Q: Arginine, recurring along one helix, marks this site on the target, an HPF/RaiA family ribosome-associated protein from a Planctomycetota bacterium.

The target sequence is: MQENTMDIRIITRHLERTQELVDLATRRAGFAFARFDALVRGLEIRLDDTNGPRGGQGIACLARVHLANGGSMLVEASASSPEEGIARSISRLSGRVRRLATRRHEH

The starting minibinder is: NKRRIVFVVDGDVNPEDVEELLRKILDFALKIRDIEDVELVERLLLEAERKYEDEAESLGYSEVDFVLYDGEINVGLPKR

In silico complex, binder last:
């Protein structure tokens, strides 16, 4: 029996897609969404190094959760590192999922 | 059909302080409610989150969150 309840994709632009980033995103998403496996179907995280050496915050992180019944949530974060972007976006998404799940038990 | 627009605003809200923000968000949501292209709606909602972020934070909310679910645009104002 397969155990995977969630499809996770990491997509990078202008930065290397390392196994460390994939593992980090997978572990954090696993923690964040474990109790919502009936509601959450997938997570897509896009990371782009938008400023490089020109200054400013350099990492744009766009994360989407795909929900049961075709729903979705999309968040964006600017960060100084890909790890920070992943952490912040997953944290925001998990809060939104929790609030949605709490509401759906009401009429 | 038209999407429902639902607001979930955390308690201890002074109605006078938040009314202007809610009115702005409702006006925006009504403009996009009929758009069937889900990916376009997602992008517009993301832009709206950024547009209203500072105002929401000044009122004591941690963010403005938008969720598309089950024919609904759900707008949350969670407290910090």
């Amino acid at each position: 029996m397969q155990e995977n309840t969630m499809d996770i994709r990491i997509i990078t632009r202008h930065l290397e897609r390392t196994q460390e980033l994939v593992d980090l995103a997978t572990r954090r998403a696993g923690f964040a969404f474990a109790r919502f496996d009936a509601l959450v179907r997938g997570l897509e995280i896009r990371l782009d190094d938008t400023n490089g050496p020109r200054g400013g915050q350099g990492i744009a992180c766009l994360a989407r959760v795909h929900l049961a019944n075709g729903g979705s949530m999309l968040v964006e974060a600017s960060a100084s590192s890909p790890e920070e972007g992943i952490a912040r976006s997953i944290s925001r998404l998990s809060g939104r999922v929790r609030r949605l799940a709490t509401r759906r038990h009401e009429h | 059909n038209k999407r429902r627009i639902v607001f979930v605003v955390d308690g201890d809200v002074n109605p006078e302080d938040v009314e202007e923000l809610l009115r702005k968000i409702l006006d925006f949501a009504l403009k996009i409610r009929d758009i069937e292209d889900v990916e376009l709606v997602e992008r517009l909602l993301l832009e709206a989150e950024r547009k209203y972020e500072d105002e929401a934070e000044s009122l004591g909310y941690s963010e403005v969150d938008f969720v598309l679910y089950d024919g609904e645009i759900n707008v949350g104002l969670p407290k910090r």

How do they meet?

A: The binder's second helix lies against a target strand, while its second and third strands reach the helix bearing target R92, R96, R99, R103 and R104. All structures and binding effects here are computed, not measured. Each trial makes one swap in the binder and is compared with the reference, the best design so far.

Q: How does E49F affect binding?

A: Predicted binding suffers badly. E49, on the binder's second helix, forms salt bridges with target R92 and R96. Phenylalanine cannot balance their positive charge, which probably explains why the variant has no reliable docked arrangement.

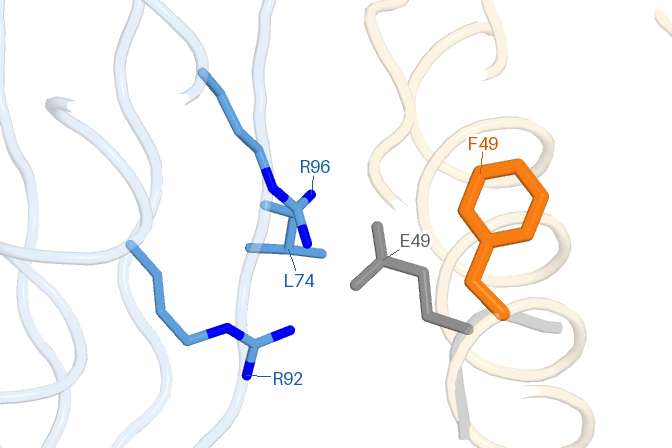
E49F overlaid on the earlier pose near target L74, R92 and R96, with the old side chain gray, the new one orange and target residues blue. The close-ups each come from a single predicted structure, whose polar contacts are dashed; some don't hold up in repeat predictions, and the text doesn't count them.

Q: Does L46R weaken or strengthen the association?

A: It weakens it greatly in the prediction. Binder L46, on the same helix, rests against target L74, V75 and E76. With arginine, the placement becomes uncertain; a long, charged side chain likely fits poorly on this partly nonpolar patch.

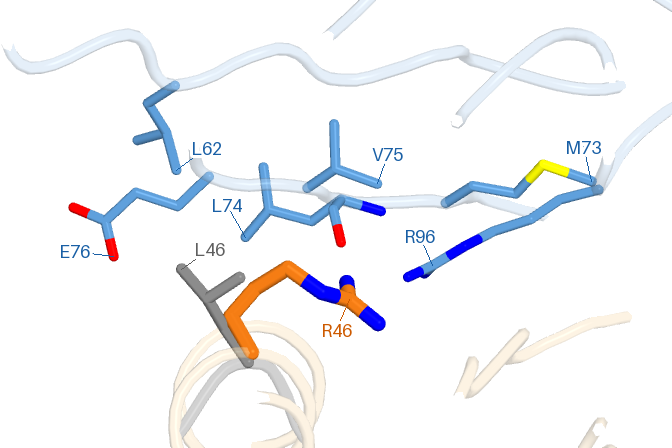
L46R overlaid on the earlier pose, with target L62, M73, L74, V75, E76 and R96.

Q: Verdict on N74Y?

A: Beneficial, as modelled. On the binder's third strand, asparagine touches only target R103. Tyrosine keeps that contact and reaches target L100, plausibly burying more nonpolar surface. This variant becomes the reference.

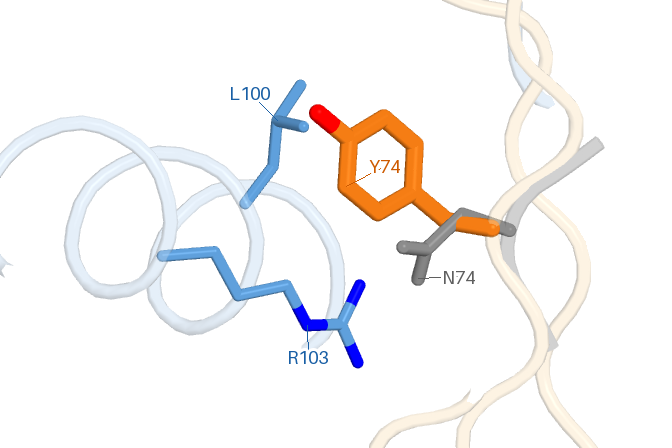
N74Y with target L100 and R103.

Q: What is the expected effect of L68N?

A: It is expected to diminish binding sharply. L68, on the binder's second strand, makes a backbone-to-backbone hydrogen bond with target S72, and the variant does not dock convincingly. Asparagine has the same backbone groups, so leucine may be needed to hold the strand in position.

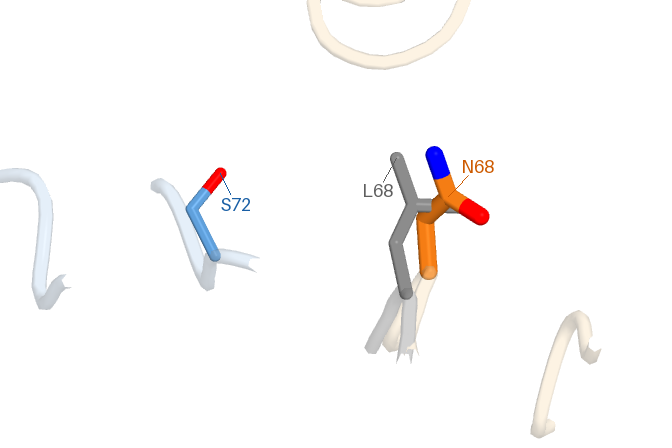
L68N with target S72.

Q: If we make D65E, do we lose affinity?

A: No, we are predicted to gain it. On the binder's second strand, aspartate lies against target R96 and pairs with R99 and R103. Glutamate gives up the R103 salt bridge, keeps the other contacts and also nestles against R99. Its extra methylene may improve the fit. The reference now carries N74Y and D65E.

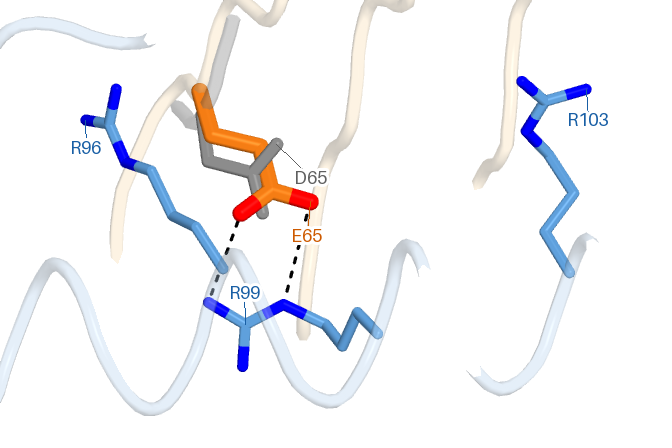
D65E with target R96, R99 and R103.

Q: What does E42Q do to binding?

A: Computed binding suffers. E42, on the binder's second helix, leans on target R64, forms a salt bridge with it and hydrogen-bonds to target S72. Neutral glutamine bonds to S72, including its backbone, and touches target L74, but lets go of R64. Binder E39 pairs with R64 instead, apparently without making up the loss.

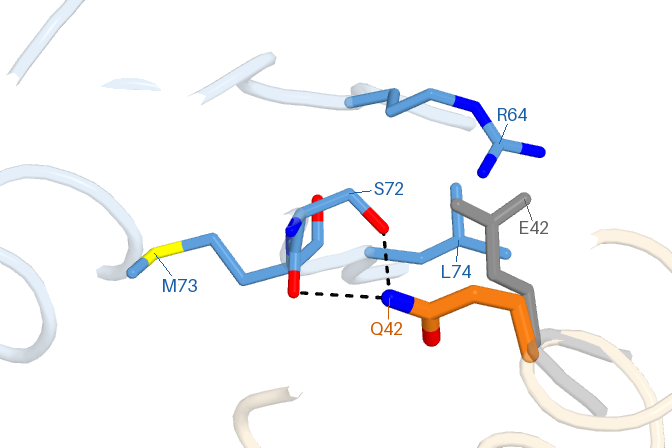
E42Q with target R64, S72, M73 and L74.

Q: Does R50N weaken or strengthen the association?

A: Neither, by prediction. R50, on the binder's second helix, lies against target E76 in a salt bridge. Asparagine offers a hydrogen bond instead, while binder E65 loses its packing against target R99. The charge at position 50 seems dispensable, but the reference stays as it is.

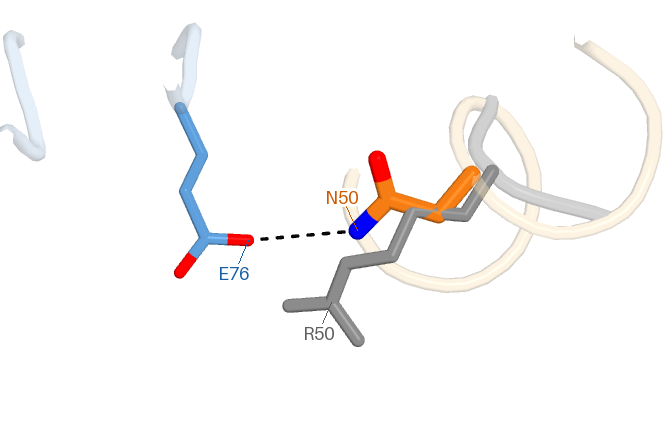
R50N with target E76.

Q: Verdict on E42W?

A: Neutral, as modelled. Tryptophan loses glutamate's hold on target R64, which again pairs with binder E39. It retains a hydrogen bond to target S72 and spreads across S72, M73 and L74. That broad contact may offset the missing charge. The reference keeps E42.

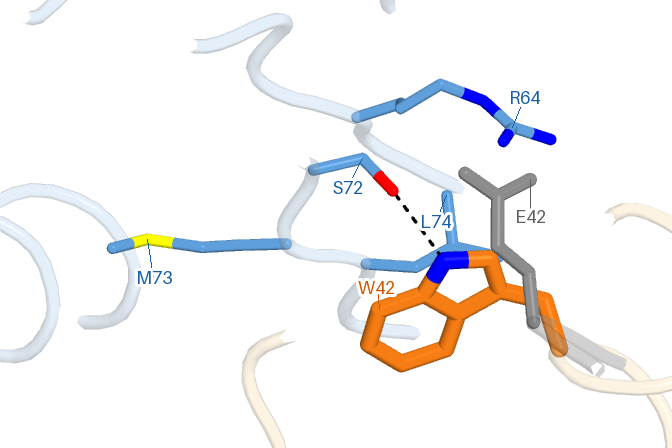
E42W with target R64, S72, M73 and L74.

Q: What should we expect from E42K?

A: It is expected to diminish binding greatly. Lysine puts a positive charge where glutamate pairs with target R64, and no dependable binding geometry emerges. Repulsion is a likely cause.

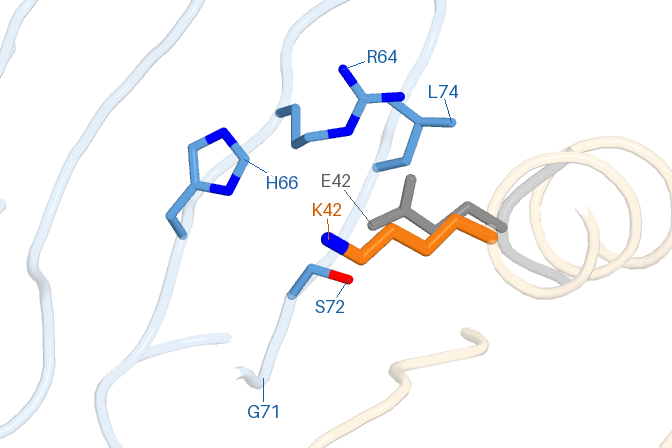
E42K overlaid on the earlier pose, with target R64, H66, G71, S72 and L74.

Q: If we make E49S, do we lose affinity?

A: Yes, predicted affinity falls steeply. Serine only grazes target R96, the salt bridges to R92 and R96 vanish, and binder E65 no longer packs against target R99. Since small serine and bulky phenylalanine both fare badly, the negative charge appears to be what matters.

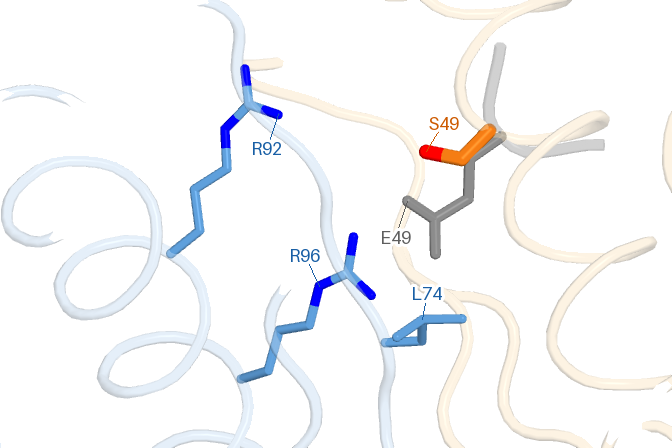
E49S with target L74, R92 and R96.

Q: How would you characterise E72W?

A: Unfavourable: modelled binding suffers. In the reference, E72 on the binder's third strand only brushes target R103. Tryptophan rests on target H107, and binder E65 gains a salt bridge with R103. These added contacts do not explain the decline.

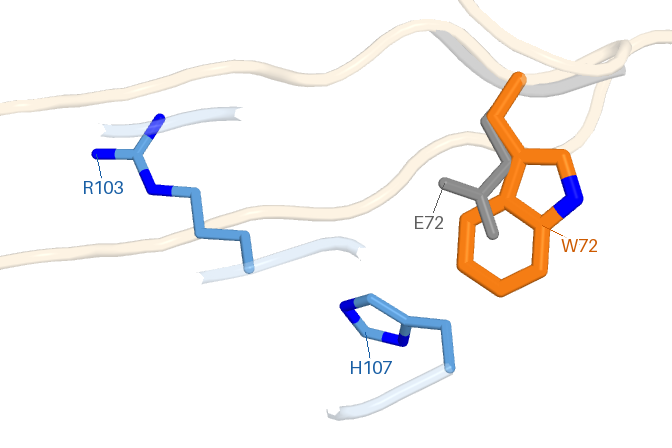
E72W with target R103 and H107.

Q: Does E42A weaken or strengthen the association?

A: It is predicted to weaken it severely. Alanine scarcely reaches target R64 and L74, and loses both the salt bridge and the hydrogen bond to target S72, although binder E39 again pairs with R64. Together, the swaps here suggest that position 42 needs either a negative charge or broad packing, alongside that hydrogen bond.

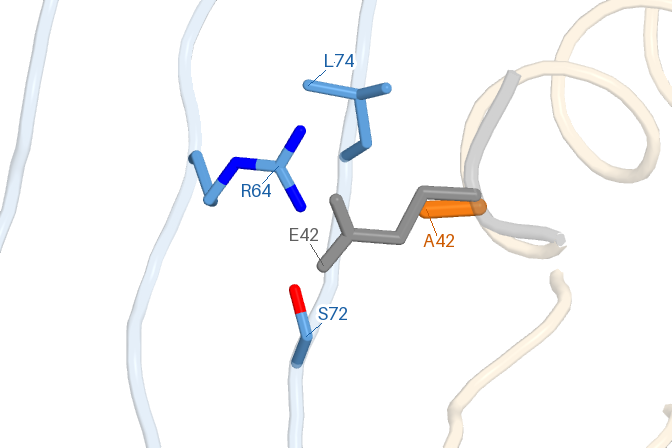
E42A with target R64, S72 and L74.

Q: Verdict on L46Y?

A: Strongly detrimental in the prediction. Tyrosine still touches target L74 and hydrogen-bonds to E76, but loses leucine's packing on V75 and E76. Binder Y69 gains contact with target N69, while binder E49 loses target R92, and the backbone bonds from binder F66 to target R96 and binder L68 to target S72 disappear. Like arginine, tyrosine may be too large here, and it seems to shift the whole interface.

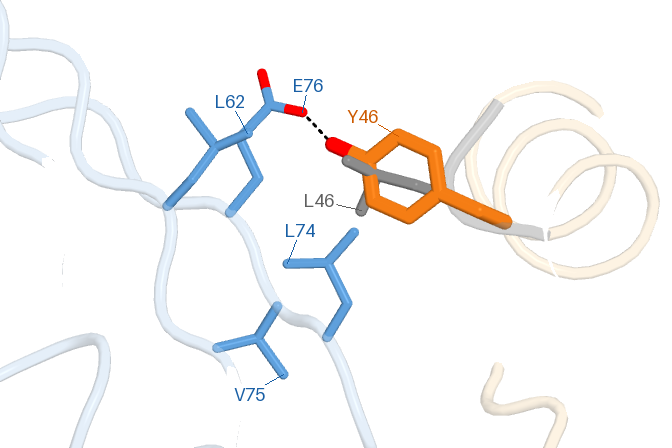
L46Y with target L62, L74, V75 and E76.

Q: What is the expected effect of G76F?

A: It is expected to enhance binding. This glycine, on the binder's third strand, has no lasting contact with the target. Phenylalanine settles against target R99 and L100, probably filling an empty space. Binder E42 also gains target L74 and binder V67 gains target R96, though binder E63 loses its salt bridge with R99. G76F joins the reference.

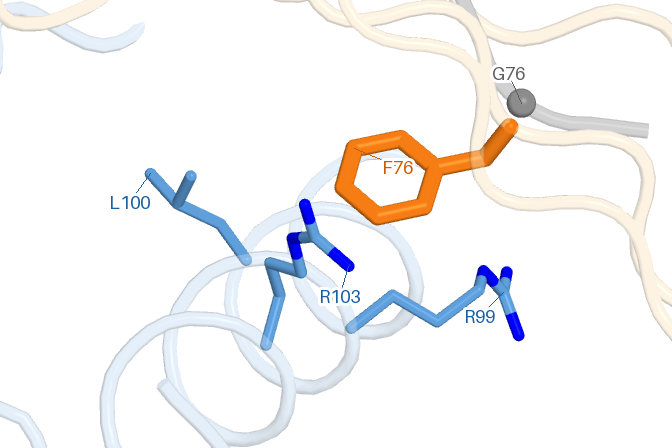
G76F with target R99, L100 and R103.

Q: If we make V8E, do we lose affinity?

A: No, computed affinity stays about level. On the binder's first strand, valine's packing against target R103 gives way to a salt bridge, while binder E42 loses touch with target L74. The exchange appears even, and the reference keeps V8.

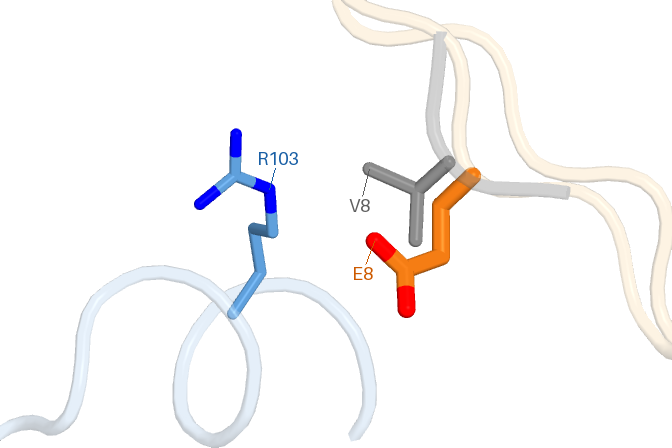
V8E with target R103.

Q: How does F66M affect binding?

A: Predicted binding suffers heavily. F66, on the binder's second strand, hydrogen-bonds to target R96 through its backbone, whereas methionine hardly meets R96. Binder V67 loses R96 too, although binder E63 regains target R99. The ring may brace this strand better than flexible methionine can.

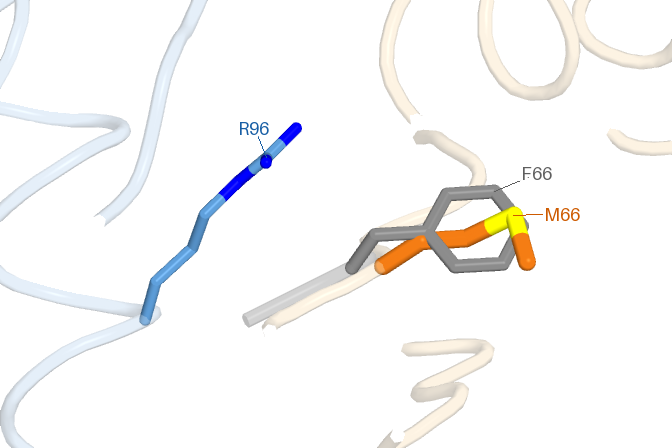
F66M with target R96.

Q: Does F76Y weaken or strengthen the association?

A: It weakens it greatly, as modelled. Tyrosine stays against target R99 but loses L100, while binder V8 loses target R103 and binder V67 loses target R96. The added hydroxyl may be hard to accommodate in a snug, nonpolar space.

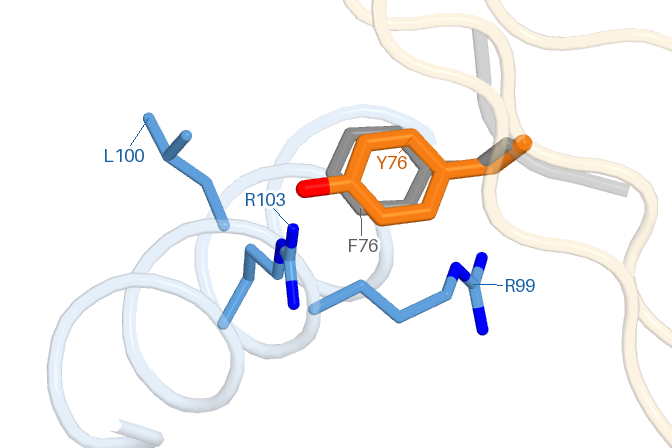
F76Y with target R99, L100 and R103.

Q: Which design is best overall?

A: The one combining N74Y, D65E and G76F. It is predicted to bind far better than the start, with a confidently modelled interface.

Its sequence is: NKRRIVFVVDGDVNPEDVEELLRKILDFALKIRDIEDVELVERLLLEAERKYEDEAESLGYSEVEFVLYDGEIYVFLPKR

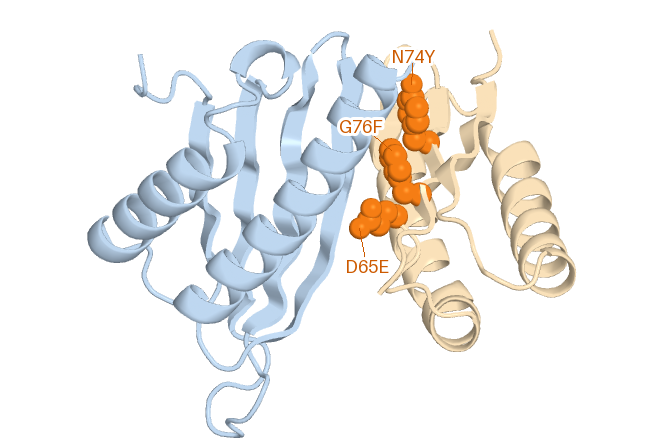
The whole final complex, with the target pale blue, the binder pale orange and side chains that differ from the start shown as orange spheres.

Q: What does this target want from a binder?

A: The predictions favor acidic side chains facing its arginines: binder E49 for target R92 and R96, E65 for target R99, and E42 for target R64, though tryptophan does about as well at 42. They also favor closely fitted packing, with binder L46 on target L74 through E76, and binder Y74 and F76 around target L100. Binder F66 and L68 are best kept, probably because they support the strand's backbone hydrogen bonds. Binder positions 8 and 50 tolerate the swaps tried.

The predictions argue against removing the charge at binder position 49, enlarging 46, placing lysine, alanine or glutamine at 42, putting tryptophan at 72, or adding a hydroxyl to the ring at 76.